# Replacements in a minibinder against an HTH DtxR-type protein

The target was a bacterial HTH DtxR-type domain-containing protein.

Target sequence: MKYHDSMEMYLENIYRFELKDGQARVADIARVMGVSNPSVTKAMTHLMEEGMVIKESYGPVTLTESGRTRARKIYEKHQLITRFLLSTLELPPAVAEENACRMEHVLNGDMIEAIRGYCEKQQKKTIQEEECHGKNL

Starting binder: MREFRAIFRRMMRILRRLARELGDGAIFRKMRRAAREFQRAFRRAIRADHDHDHDHDHDHDHDHDDAMAMLRILFRMNDYIPAMRARIRQ

In silico complex, binder last:
Amino acid sequence: MKYHDSMEMYLENIYRFELKDGQARVADIARVMGVSNPSVTKAMTHLMEEGMVIKESYGPVTLTESGRTRARKIYEKHQLITRFLLSTLELPPAVAEENACRMEHVLNGDMIEAIRGYCEKQQKKTIQEEECHGKNL
Amino acid sequence: MREFRAIFRRMMRILRRLARELGDGAIFRKMRRAAREFQRAFRRAIRADHDHDHDHDHDHDHDHDDAMAMLRILFRMNDYIPAMRARIRQ
Repeated sequence: MKYHDSMEMYLENIYRFELKDGQARVADIARVMGVSNPSVTKAMTHLMEEGMVIKESYGPVTLTESGRTRARKIYEKHQLITRFLLSTLELPPAVAEENACRMEHVLNGDMIEAIRGYCEKQQKKTIQEEECHGKNL
Repeated sequence: MREFRAIFRRMMRILRRLARELGDGAIFRKMRRAAREFQRAFRRAIRADHDHDHDHDHDHDHDHDDAMAMLRILFRMNDYIPAMRARIRQ
């Protein structure tokens, strides 16, 4: 479980850098994850063996199609959990994100859907209240 | 499972602060009841994890049910926060 958790964190961060910067670099991943460059390189080797990434010497880390599909799912789950925590606990964004990372490993599909439904219900409730106020003009 | 407890503790700190600002003792009673419910579900989920190492399928289903129960308690307690903040701002 902990090893799989680490590899999911790597995949998610690679995906985040691709969205933000167009590419993911070992040094950037190492900095965000708080680990050494050799540690990231070792993790990339494992992910290459699983068919998740491609890494060449002196080049960026690139997600395979399979790796990107998996990384996108992890990222979307993280964003949903973070949204729940931000709206629910009113935490600073950095703290909500930290807690979301911890929760990713313990939530199954049913629980993720329960969180999604709760967040959607809260959003619909807000829209309904705005419509009522608008009609009273 | 411990992540759920950590989130619950953070939520309880927020609710306790708001309840103190309101000066409403009935809120503390609701919080105490919710804490007992959460603690029971947490203890069941942790016990099932230990027993599951030895024997498998049925205890796994109980872990998910207890985790879902904890999550639903978090939803219910979270619904109190906006209502309490609105009362404080009055």

All structures and binding outcomes below were computed predictions, not measurements.

## Leucine at 14, lysine at 68

The first variant had leucine in place of Ile14 (helix 1), which grazed target Leu89, and lysine in place of Met68 (helix 3), which lay against target Asp110, Met111 and Ala114. It sharply reduced predicted binding, and no reliable pose emerged. Charge at a packing position may have been responsible, although neither replacement was isolated.

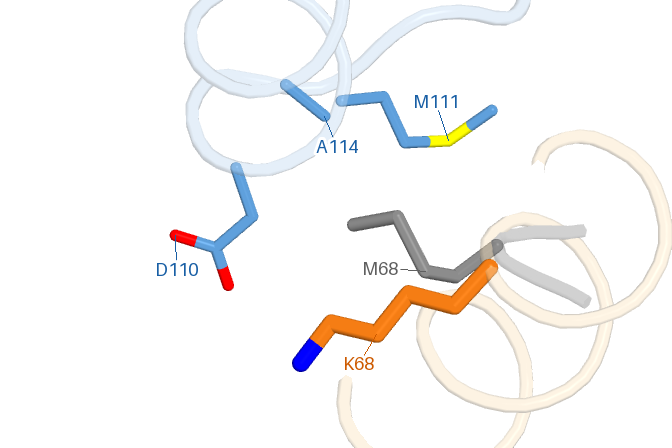
Lysine in place of Met68, overlaid on the parent's pose near target Asp110, Met111 and Ala114 (old side chain gray, new orange, target residues blue). Dashes in these pictures mark polar contacts in a single prediction; the description keeps to bonds found in a majority of the models.

## Isoleucine at 1, phenylalanine at 71

Isoleucine in place of Met1, which brushed target Val106, accompanied phenylalanine in place of Leu71, which contacted target Met111 and Ile115. The pair appeared strongly detrimental to predicted binding. Docking was uncertain, possibly because the ring crowded a space suited to leucine.

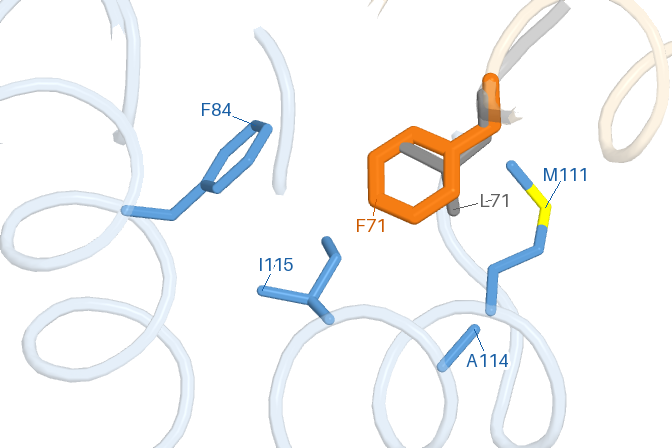
Phenylalanine in place of Leu71, overlaid on the parent's pose near target Phe84, Met111 and Ile115.

## Glutamate at 67

Ala67 of helix 3 rested on target Met111. With glutamate in place of Ala67, the binder was predicted to bind like the parent, which was retained. Glutamate still touched Met111, perhaps with its charge facing solvent. Elsewhere, binder Phe4 lost contact with Met111, and binder Asp79 settled against target Tyr118.

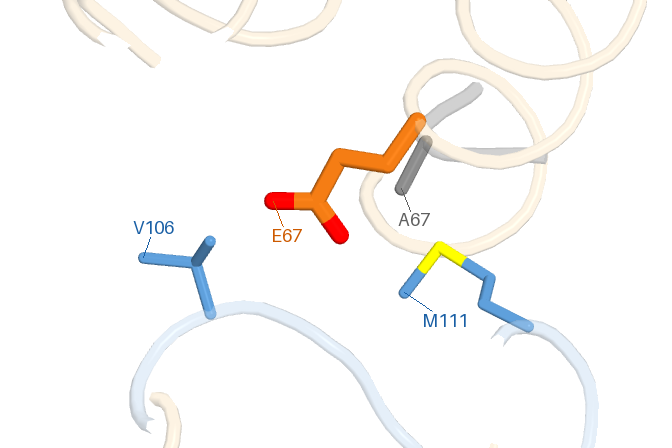
Glutamate in place of Ala67, with target Val106 and Met111.

## Arginine at 68

Arginine in place of Met68 removed the methionine covering target Asp110, Met111 and Ala114. Benchmarked against the parent, this variant ranked far lower for predicted binding and lacked a dependable pose. As with lysine, any attraction to Asp110 apparently could not compensate for lost nonpolar packing.

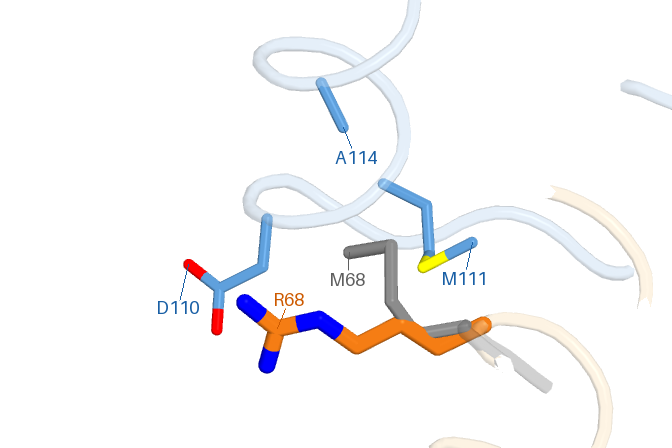
Arginine in place of Met68, with target Asp110, Met111 and Ala114.

## Tyrosine at 10, histidine at 78

This variant had tyrosine in place of Arg10, which skimmed target Leu91, and histidine in place of Asn78, which touched target Thr88 and hydrogen-bonded to Tyr118. It greatly improved predicted binding and became the parent.

Tyr10 lay against target Leu91 and Pro92. His78 kept the Tyr118 hydrogen bond, added one to the Thr88 backbone, and contacted Thr88, Leu89 and Tyr118. Both rings plausibly covered more nonpolar surface, but their contributions were not separated.

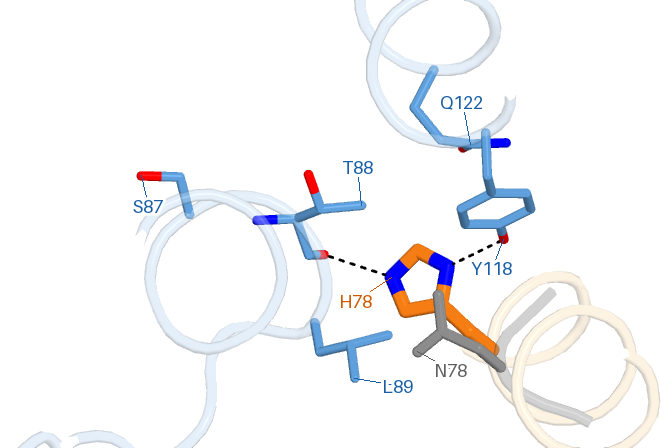
Histidine in place of Asn78, with target Thr88, Leu89 and Tyr118.

## Methionine at 7 and 85

Methionine was introduced in place of Ile7, which nestled against target Leu85, Leu91 and Met103, and in place of Arg85, which formed a salt bridge with target Glu90. The pair appeared highly detrimental to modelled binding, leaving the pose unresolved. Losing either the branched side chain's fit or the charge pair could have explained this.

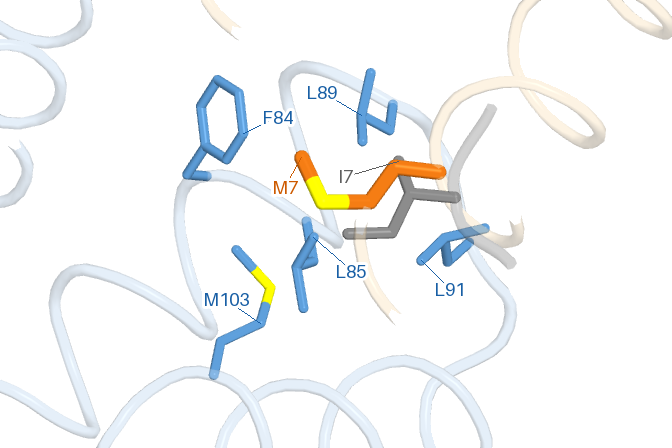
Methionine in place of Ile7, with target Leu85, Leu91 and Met103.

## Arginine at 10, methionine at 75

Arginine in place of Tyr10 removed the ring beside target Leu91 and Pro92, while methionine in place of Phe75 removed the ring against target Phe84, Ala114, Ile115 and Tyr118. Carrying both, the binder was predicted to bind far worse than the parent. No convincing complex formed, and either aromatic loss may have contributed.

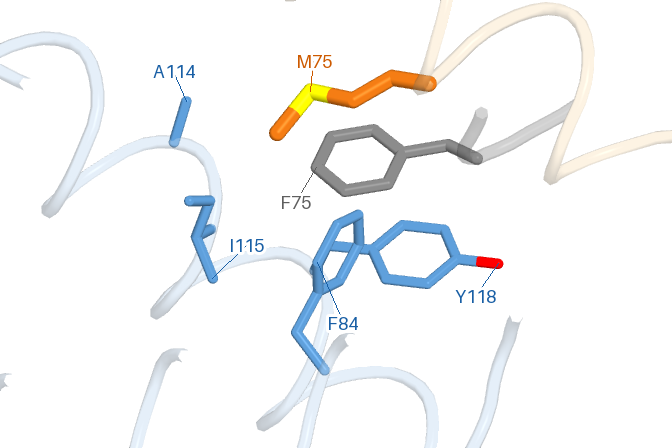
Methionine in place of Phe75, with target Phe84, Ala114, Ile115 and Tyr118.

## Arginine at 14

Ile14 made no persistent target contact in the parent. The variant with arginine in place of Ile14 ranked higher for predicted binding and was carried forward. Arg14 lay against target Glu90 and hydrogen-bonded to the backbone of Leu89 and Glu90. Its length and hydrogen-bond donors probably let it engage an acidic loop that isoleucine could not.

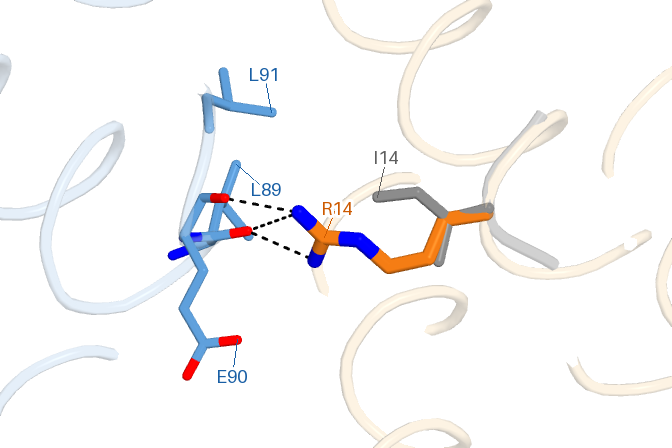
Arginine in place of Ile14, with target Leu89, Glu90 and Leu91.

## Proline at 3, isoleucine at 6

Proline in place of Glu3, which contacted target Arg102 and Met103, was combined with isoleucine in place of Ala6, which grazed target Asn99. This did essentially nothing to predicted binding, and the parent was kept. Pro3 preserved those contacts and added Asn99, while Ile6 only brushed target Val95 and Asn99. Proline was probably tolerated because a helix's first turn needs no backbone amide hydrogen.

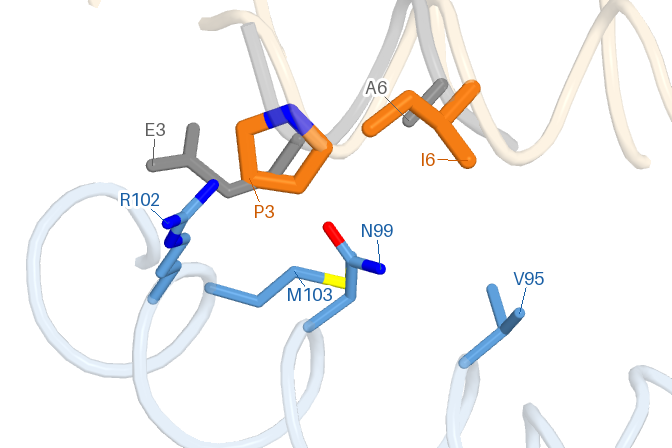
Proline in place of Glu3 and isoleucine in place of Ala6, with target Val95, Asn99, Arg102 and Met103.

## Proline at 3, phenylalanine at 74

Proline in place of Glu3, again beside target Arg102 and Met103, accompanied phenylalanine in place of Leu74, which had no lasting target contact. The pair appeared beneficial to predicted binding, and this variant became the parent.

Pro3 additionally reached target Val106, and Phe74 met target Phe84, Thr88 and Leu89. Binder Ile7 and Tyr10 gained contact with Leu89, although Arg14 lost its hydrogen bond there. The preceding result suggested that the ring mattered more than proline, but it was never tested alone.

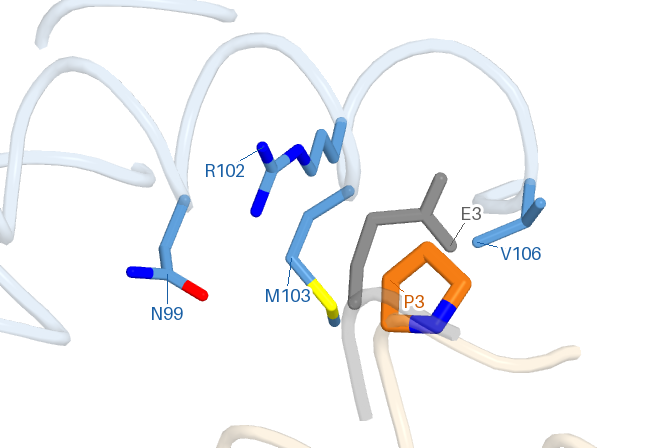
Proline in place of Glu3, with target Arg102, Met103 and Val106.

## Glutamate at 1, arginine at 74

Glutamate in place of Met1, marginally touching target Val106, was paired with arginine in place of Phe74, which covered target Phe84, Thr88 and Leu89. Carrying these, the binder was expected to bind much worse than the parent. Its placement was uncertain, conceivably because charge suited that largely nonpolar patch poorly.

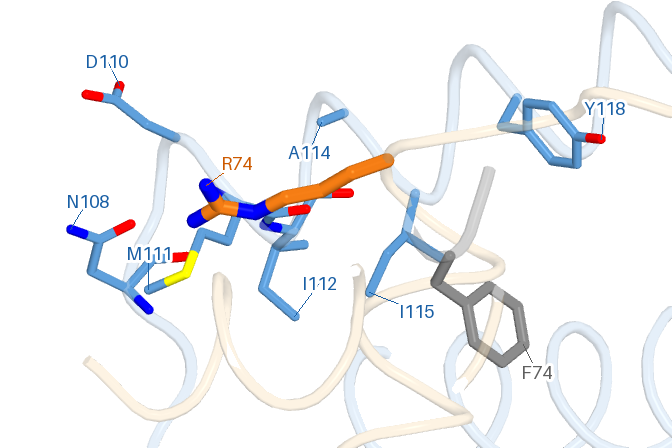
Arginine in place of Phe74, overlaid on the parent's pose, with target Met111, Ala114, Ile115 and Tyr118.

## Serine at 6, valine at 67

This variant had serine in place of Ala6, which grazed target Asn99, and valine in place of Ala67, which touched target Met111. It ranked far below the parent for predicted binding, without a credible pose. Contacts did not explain this, since larger residues had been tolerated at both positions. Both replacements might have weakened the helices.

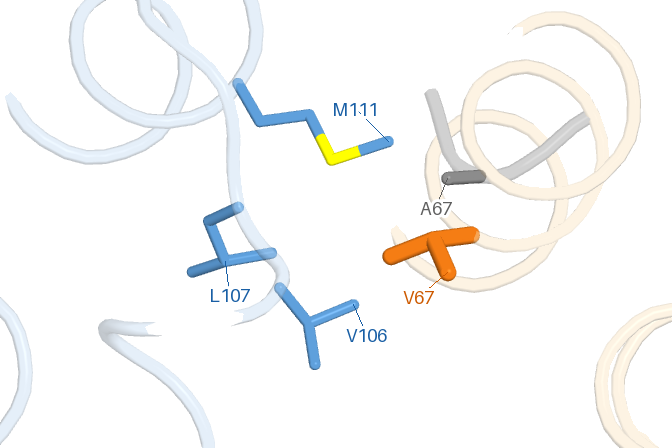
Valine in place of Ala67, with target Val106, Leu107 and Met111.

## Isoleucine at 75

Isoleucine in place of Phe75 removed the ring against target Phe84, Ala114, Ile115 and Tyr118. It greatly reduced predicted binding and gave no settled pose. Together with the methionine variant, this suggested that the site needed a broad aromatic surface as well as hydrophobicity.

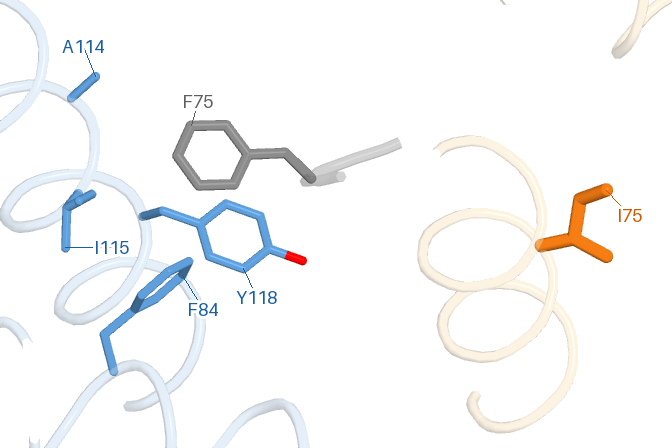
Isoleucine in place of Phe75, overlaid on the parent's pose near target Phe84, Ala114, Ile115 and Tyr118.

## Asparagine at 79, methionine at 89

Asparagine in place of Asp79, which touched and hydrogen-bonded to target Tyr118, accompanied methionine in place of Arg89, which had no regular target contact. The pair appeared severely detrimental to predicted binding, and no pose was established. An amide may have accepted the tyrosine's hydrogen bond less well, though an indirect effect of losing Arg89 remained possible.

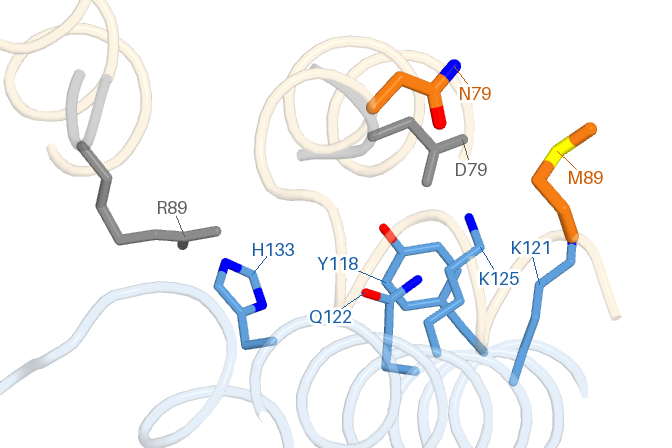
Asparagine in place of Asp79 and methionine in place of Arg89, overlaid on the parent's pose, with target Tyr118, Lys121, Gln122 and Lys125.

## Tyrosine at 4

Phe4 of helix 1 sat against target Met103, Val106 and Leu107. With tyrosine in place of Phe4, the binder was predicted to bind far worse than the parent. It did not dock convincingly, probably because the hydroxyl found neither room nor a polar partner.

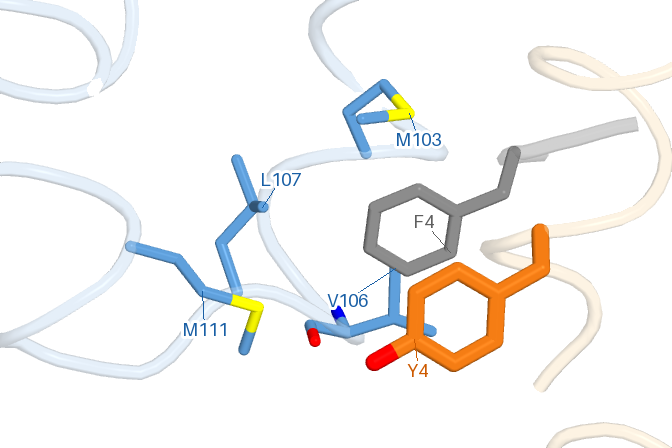
Tyrosine in place of Phe4, overlaid on the parent's pose near target Met103, Val106 and Leu107.

## Phenylalanine at 67 and 71

Phenylalanine was introduced in place of Ala67, beside target Met111, and in place of Leu71, against target Phe84, Met111 and Ile115. This variant ranked far lower than the parent for predicted binding. Its pose was indeterminate, consistent with crowding by either ring.

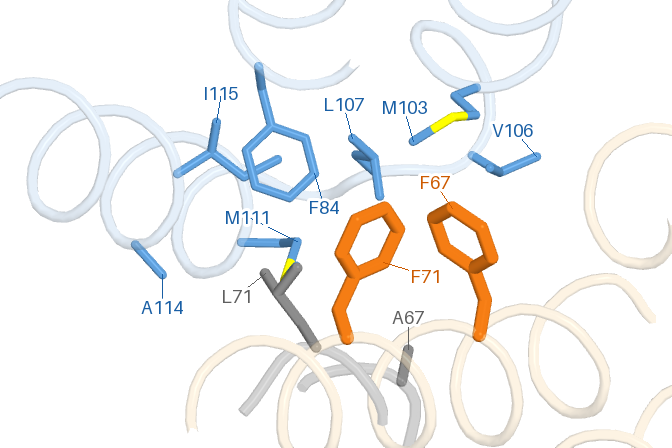
Phenylalanine in place of Ala67 and Leu71, with target Phe84, Met111 and Ile115.

## The resulting design

The best design carried Pro3, Tyr10, Arg14, Phe74 and His78. It ranked far above the starting binder for predicted binding, with a confidently modelled interface.

Final sequence: MRPFRAIFRYMMRRLRRLARELGDGAIFRKMRRAAREFQRAFRRAIRADHDHDHDHDHDHDHDHDDAMAMLRIFFRMHDYIPAMRARIRQ

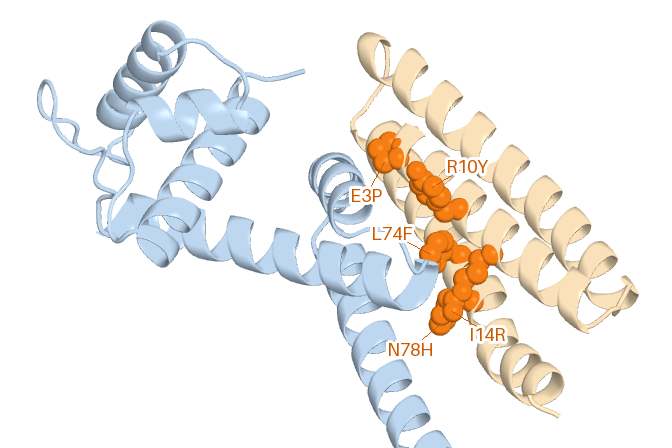
The final complex, with the target pale blue, the binder pale orange and side chains differing from the start as orange spheres.

## What the predictions favored

The predictions favored a closely fitted nonpolar core. On binder helix 1, Phe4, Ile7, Tyr10 and Met11 covered the target surface around Leu89, Leu91, Met103 and Leu107. On helix 3, aliphatic Met68 and Leu71 and aromatic Phe74 and Phe75 covered target Phe84, Thr88, Met111, Ala114 and Ile115.

At the margins, they favored polar partners: binder Arg14 for a salt bridge with target Glu90 and a hydrogen bond to the Thr88 backbone, and binder His78 and Asp79 for hydrogen bonds to target Tyr118.

Single replacements argued against a hydroxyl on the ring at binder position 4, positive charge at 68 and an aliphatic residue at 75. Paired replacements argued, less conclusively, against a ring at 71, charge at 74, and losing Ile7, Asp79 or Arg85.